Engineer: Which surface of the target does the binder cover?

Analyst: It covers a strand near the N-terminus and the neighbouring helix of an HPF/RaiA family ribosome-associated protein from Xanthocytophaga. The structures are computed, and every effect on binding is a prediction from how a model rates the interface, not a measurement.

Engineer: The target sequence is: MKIDIHMLNFEADDEFLNRIYNRIKSLNNYSELFTNAEVFLKKEQNSEEFNLEIRLHGRATDISANTQLGSFDDALESTYEKILNELKKRNK

The starting nanobody, numbered sequentially rather than by an antibody scheme, is: QVQLQESGGGLVQPGGSLRLSCAASGLTSSIGTMGWFRQAPGKEREFVAMILGSAGLTDYADSVKGRFTISRDNGKNTVYLQMDSLKPEDTAVYYCAASKRYIVGENFEDDYSSWGQGTQVTVSS

Co-folded model of the target and the binder:
């Protein structure tokens, strides 16, 4: 699965980029359903908040989630859990 | 703009090793991903390996996994491709490439906007 990371008003450090890749790779049990993933990182200009969105693109359907929180670490974990929960529902 | 220069190609026997280098200059802070591609005569240019700009995250084409290793020089804009256990099918012109995008997984020629001129690797007895 191809992973493409987009950053708006922000540059992530290498450690955080690796954490993103590891979370997306942990979805490997579902990887055959999706061709690629996009991750969007946005620092909000007028607040102390950060948005992180994950989009999984598939042949039949796409799955996405986003979270806006006071840190990218929290936003990543929250967004990942939303995606994982949706994948578990669809693969019962 | 980013300029790329490859070096280290040559003739080697099957089972041998070579180390390719790619030096980047210009607007190197804009580089998200660096990679190696290769083109054998009569074939399309194909992905070999990639490394995220300053990060250690790497990926490889299946045909070279376990034999080739991509790395970069600390604090410099030089990327290396260590090629071990070379086979005749590895014979190609090897190109260094750079992209502003942060890409992992399947990489295509169109994902990269800056290219070196290539260095010939020939594996023959």
């Amino acid at each position: 699965m191809k992973i493409d990371i987009h950053m708006l008003n922000f540059e992530a450090d290498d450690e955080f980029l690796n954490r993103i890749y590891n979370r997306i790779k942990s979805l490997n049990n579902y990887s055959e359903l999706f061709t690629n993933a996009e991750v969007f990182l946005k620092k909000e200009q007028n607040s102390e908040e950060f948005n992180l969105e994950i989009r999984l693109h598939g042949r039949a359907t796409d799955i996405s989630a986003n979270t806006q929180l006071g840190s990218f670490d929290d936003a990543l974990e929250s967004t990942y859990e939303k995606i994982l929960n949706e994948l578990k529902k669809r693969n019962k | 703009q980013v300029q790329l220069q490859e070096s280290g190609g040559g003739l080697v026997q099957p089972g041998g090793s070579l180390r390719l280098s790619c030096a980047a200059s210009g607007l190197t802070s804009s580089i998200g991903t660096m990679g190696w591609f290769r083109q054998a005569p009569g074939k399309e240019r194909e992905f070999v390996a990639m490394i995220l700009g300053s990060a250690g995250l790497t990926d490889y084409a299946d045909s070279v996994k376990g034999r080739f290793t991509i790395s970069r020089d600390n604090g410099k804009n030089t990327v290396y491709l260590q090629m071990d256990s070379l086979k005749p099918e590895d014979t190609a012109v090897y190109y260094c490439a750079a992209s502003k995008r942060y890409i992992v997984g399947e990489n295509f020629e169109d994902d990269y906007s800056s290219w070196g001129q290539g260095t010939q690797v020939t594996v023959s007895s």

Each round is compared with the template, the best design so far. We begin with p.Leu57Arg in CDR2, where leucine rests against the target's Tyr21. What happens?

Analyst: It underperforms in silico. The variant has no reliable predicted placement, so its contacts are unknown. A charged side chain probably suits this aromatic patch less well than leucine.

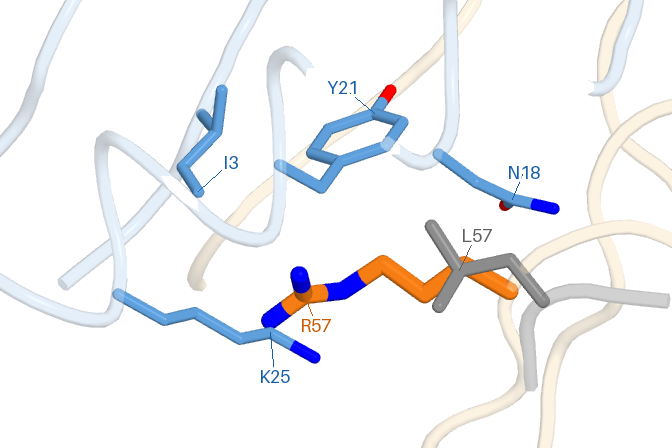
The binder's p.Leu57Arg, laid onto the earlier pose near Tyr21 and Lys25, with the old side chain gray, the new one orange and target residues blue. In every panel, a dashed line is a polar contact in that particular model; the text counts only contacts that most of the models share.

Engineer: Next is p.Ala55Gln/p.Tyr102Ile. Ala55 in CDR2 touches the target's Asp14 and makes a backbone hydrogen bond to it. Tyr102 in CDR3 pairs backbones with the target's Ile5 and lies against Ile5, Met7 and Leu17.

Analyst: The pair underperforms, and the model cannot place it with confidence. Losing the broad tyrosine ring is a plausible cause, but this round cannot separate the changes.

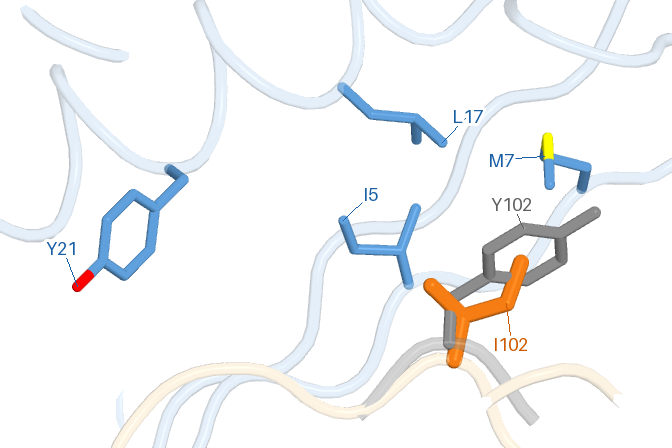
The binder's p.Tyr102Ile beside the target's Ile5, Met7, Leu17 and Tyr21.

Engineer: What about p.Asp111Glu? That CDR3 aspartate forms a salt bridge with the target's Lys2.

Analyst: This underperforms too, leaving the binding geometry uncertain. The charge is preserved, so the extra methylene may misplace the carboxylate or disturb the loop.

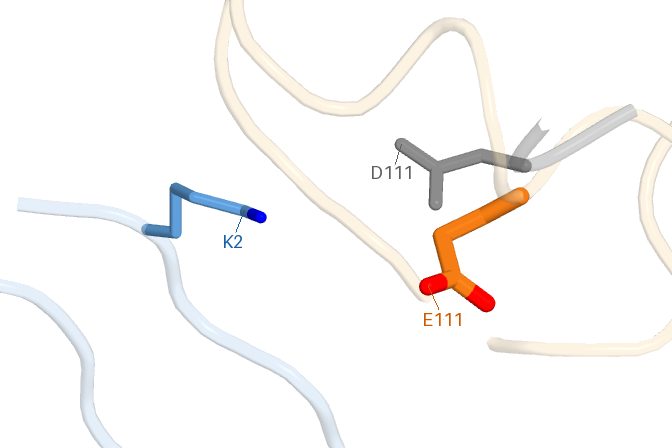
The binder's p.Asp111Glu beside the target's Lys2.

Engineer: And p.Tyr102Trp/p.Asp111Glu, altering both the ring against the target's Ile5, Met7 and Leu17 and the bridge to Lys2?

Analyst: In silico it underperforms, with no dependable docking. Glutamate alone is already unfavourable, so this says little about tryptophan.

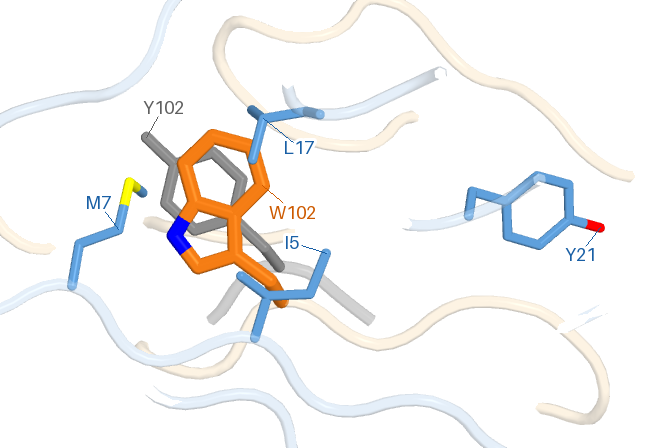
The binder's p.Tyr102Trp beside the target's Ile5, Met7, Leu17 and Tyr21.

Engineer: Then p.Leu52Met, in CDR2. The leucine has no consistent contact with the target.

Analyst: It outperforms the starting design and becomes the template. Met52 reaches the target's Leu17, while the binder's Ala55 stops resting against Asp14 but keeps its hydrogen bond. The longer, flexible side chain likely reaches a nonpolar surface that branched leucine misses.

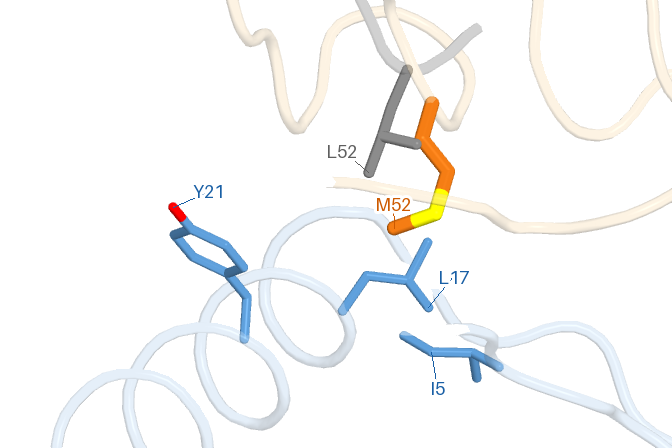
The binder's p.Leu52Met beside the target's Ile5, Leu17 and Tyr21.

Engineer: How does p.Tyr102Ile fare alone, replacing the ring that covers the target's Ile5, Met7 and Leu17?

Analyst: It underperforms by a wide margin, and no trustworthy arrangement emerges. Being hydrophobic appears insufficient here: isoleucine probably cannot span the patch as a flat ring does.

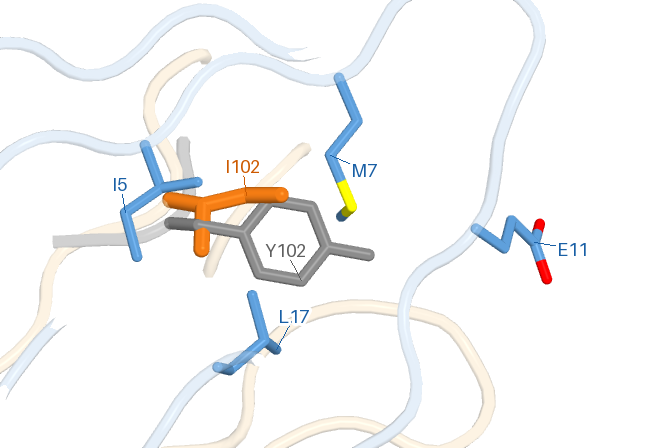
The binder's p.Tyr102Ile beside the target's Ile5, Met7, Glu11 and Leu17.

Engineer: And p.Tyr102Gln, at that same spot on the target's Ile5, Met7 and Leu17?

Analyst: Glutamine underperforms, again without a reliable placement. It offers length and hydrogen bonding but no ring, which supports the inference that broad nonpolar coverage matters.

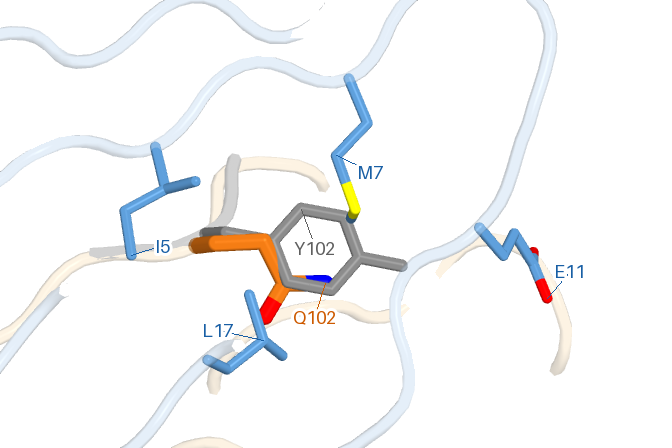
The binder's p.Tyr102Gln beside the target's Ile5, Met7, Glu11 and Leu17.

Engineer: Now p.Leu57Ile/p.Ile103Val. In this template, Leu57 touches the target's Asn18 and Tyr21, and Ile103 in CDR3 touches Lys2.

Analyst: The pair is level with the template, which stays. Ile57 keeps both contacts, and Val103 meets the target's Asp4 as well as Lys2. These conservative changes seem to preserve much the same fit.

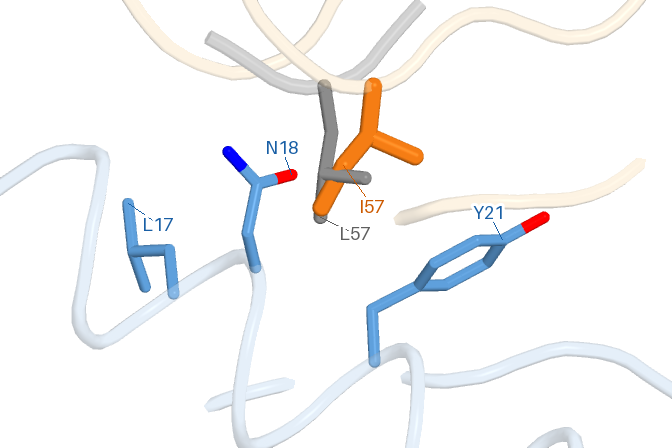
The binder's p.Leu57Ile beside the target's Leu17, Asn18 and Tyr21.

Engineer: What does p.Ile103Val do by itself, shortening the side chain against the target's Lys2?

Analyst: It makes no appreciable difference in silico and is not kept. Valine still touches Lys2, so isoleucine's extra carbon apparently adds little.

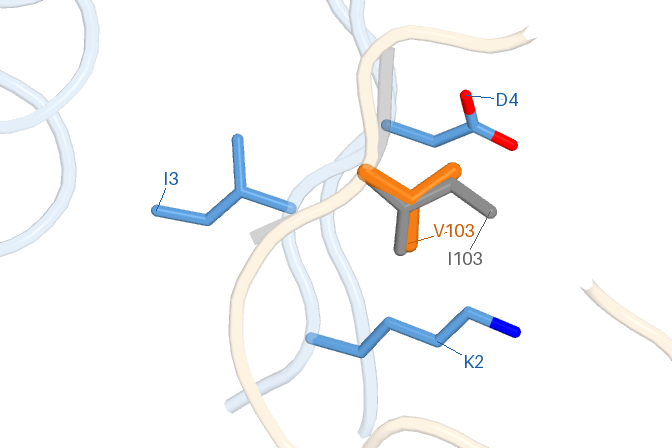
The binder's p.Ile103Val beside the target's Lys2, Ile3 and Asp4.

Engineer: And p.Ala55Gln alone, where alanine makes a backbone hydrogen bond to the target's Asp14?

Analyst: The result is a tie, so the template stands. Gln55 makes the same bond, which presumably depends little on the side chain.

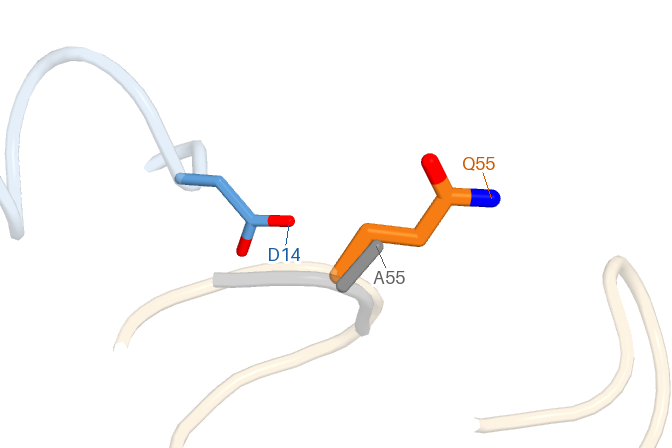
The binder's p.Ala55Gln beside the target's Asp14.

Engineer: Next, p.Ala55Asp/p.Tyr102Ile, changing the residue bonded to the target's Asp14 and the ring on Ile5, Met7 and Leu17.

Analyst: This underperforms heavily, and its position on the target is unresolved. Aspartate could repel Asp14, but p.Tyr102Ile alone causes a large drop, so aspartate's share is unknown.

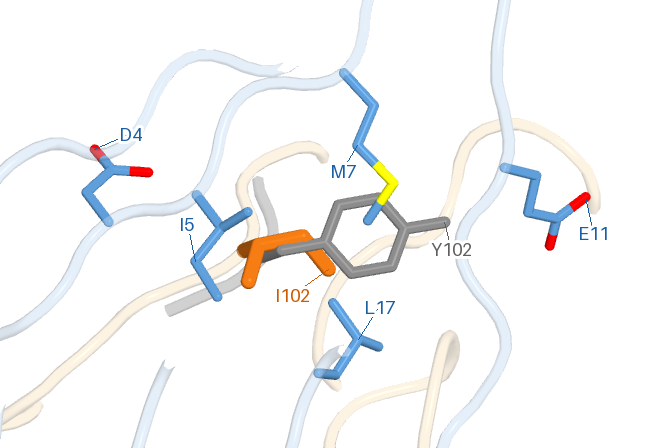
The binder's p.Tyr102Ile, laid onto the earlier pose near the target's Ile5, Met7 and Leu17.

Engineer: What about p.Val104Trp in CDR3? Valine pairs backbones with the target's Ile3 and touches Ile3 and Tyr21.

Analyst: Tryptophan outperforms valine in silico and enters the template. The backbone bond and contact partners are unchanged, so they do not explain the gain. The large indole may fill the space between strand and helix more fully.

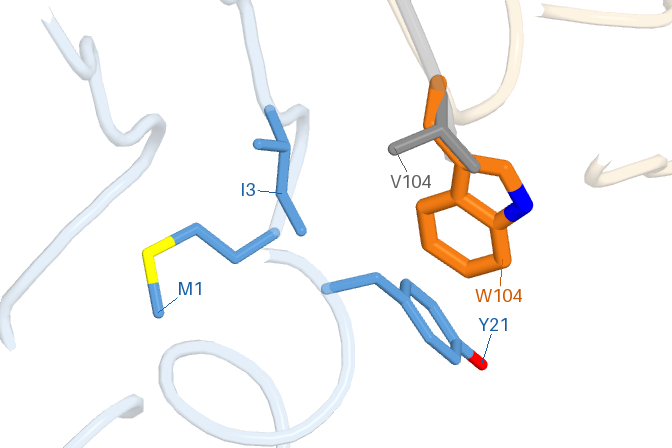
The binder's p.Val104Trp beside the target's Met1, Ile3 and Tyr21.

Engineer: Then p.Ala55Gln/p.Leu57Met. Here Ala55 both touches and hydrogen-bonds to the target's Asp14, while Leu57 meets Asn18 and Tyr21.

Analyst: Together they outperform the template, and both are carried forward. Gln55 touches Asp14 without the backbone bond, and Met57 adds the target's Leu17 to its contacts. Wider coverage of the helix is a plausible reason, since glutamine was neutral on an earlier template, but no variant isolates Met57.

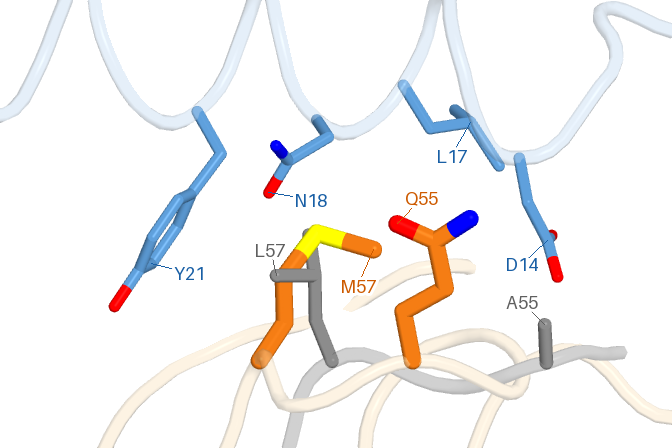
The binder's p.Ala55Gln/p.Leu57Met beside the target's Asp14, Leu17, Asn18 and Tyr21.

Engineer: How about p.Tyr102Ile/p.Asn107Arg? Tyr102 now lies against the target's Met7 and Leu17, still bonded to Ile5's backbone. Asn107 in CDR3 only grazes Lys2.

Analyst: The variant underperforms severely, with no credible pose. Arginine near lysine could be repulsive, but losing the tyrosine may account for the whole drop.

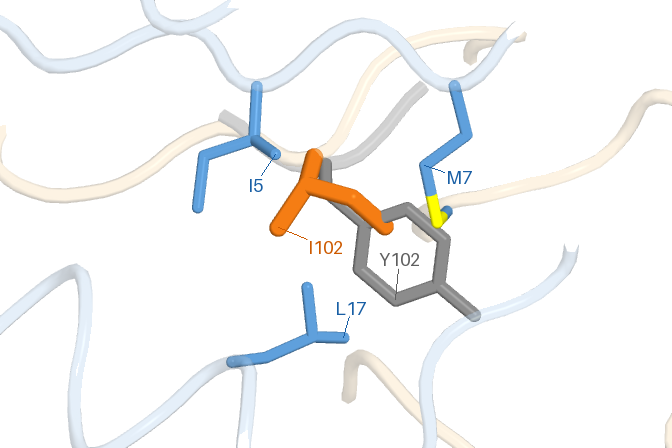
The binder's p.Tyr102Ile beside the target's Ile5, Met7 and Leu17.

Engineer: And p.Ser54Gln in CDR2? Serine hydrogen-bonds to the target's Asp14 through both backbone and side chain.

Analyst: In silico, glutamine underperforms. Only the backbone bond survives at position 54. Elsewhere in the binder, Gln55 gains a backbone bond to Asp14 and Tyr102 touches Ile5 again, but Trp104 loses a contact with the target's Lys25. Serine's short hydroxyl probably meets the carboxylate at a distance that glutamine overshoots.

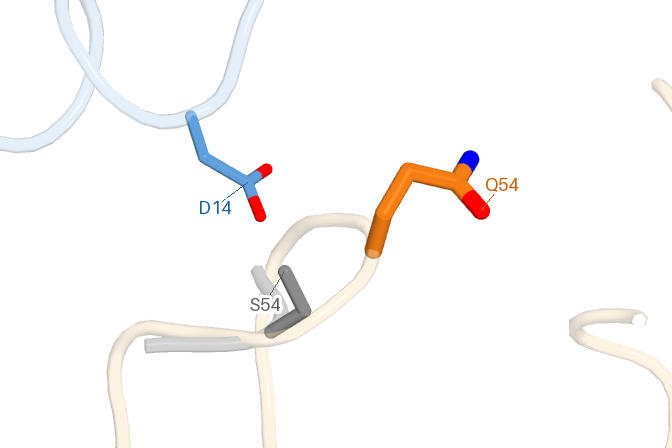
The binder's p.Ser54Gln beside the target's Asp14.

Engineer: What about p.Trp104Tyr? Tryptophan pairs backbones with the target's Ile3 and lies against Ile3, Tyr21 and Lys25.

Analyst: Tyrosine underperforms the template. It keeps the backbone bond and the Ile3 and Tyr21 contacts, but loses Lys25. It also hydrogen-bonds to Tyr21, and the binder's Gln55 regains its backbone bond to Asp14. Those bonds apparently do not make up for the smaller ring surface.

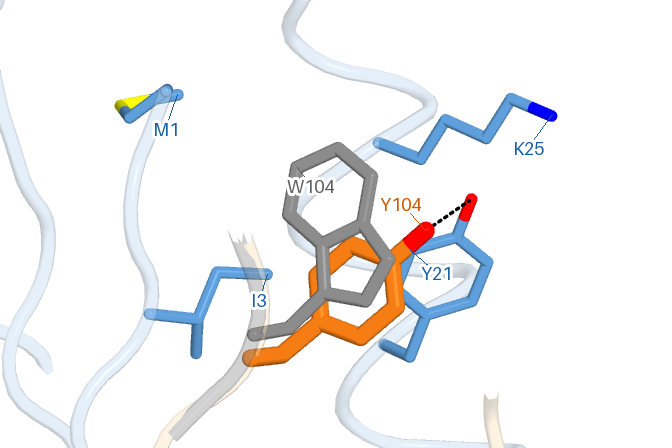
The binder's p.Trp104Tyr beside the target's Met1, Ile3, Tyr21 and Lys25.

Engineer: Which design comes out best overall?

Analyst: The one carrying p.Leu52Met/p.Ala55Gln/p.Leu57Met/p.Val104Trp. It far outperforms the start in silico, although its predicted interface is only moderately confident. In this complex, Met52 rests against the target's Ile5 and Tyr21.

Its sequence is: QVQLQESGGGLVQPGGSLRLSCAASGLTSSIGTMGWFRQAPGKEREFVAMIMGSQGMTDYADSVKGRFTISRDNGKNTVYLQMDSLKPEDTAVYYCAASKRYIWGENFEDDYSSWGQGTQVTVSS

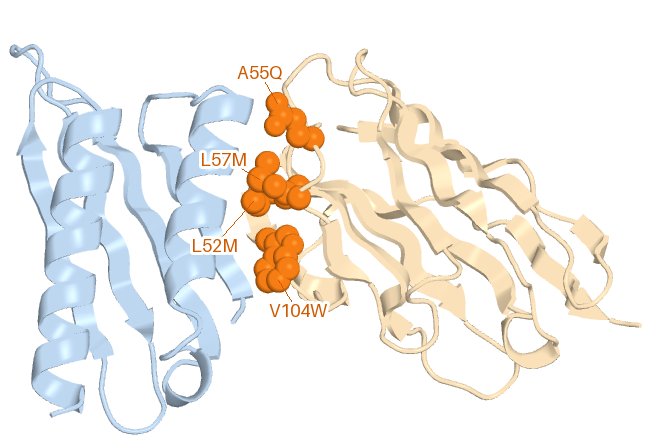
The final complex, with the target pale blue, the binder pale orange and side chains that differ from the start as orange spheres.

Engineer: So what does this target want from a binder?

Analyst: The predictions favor a CDR3 that pairs backbones with the target's Ile3 and Ile5 and lays broad aromatic side chains between strand and helix: Tyr102 on Met7 and Leu17, and Trp104 on Ile3, Tyr21 and Lys25. In CDR2 they favor flexible nonpolar side chains, with methionine at 52 and, less certainly, at 57 alongside Gln55.

The polar anchors are the binder's Ser54 on the target's Asp14, Asp111 on Lys2, and Arg101 on Asp4, a salt bridge that no round tests. Position 103 accepts isoleucine or valine, and 55 alanine or glutamine. The predictions argue against isoleucine or glutamine at 102, a smaller side chain at 104, arginine at 57, and lengthening Ser54 or Asp111.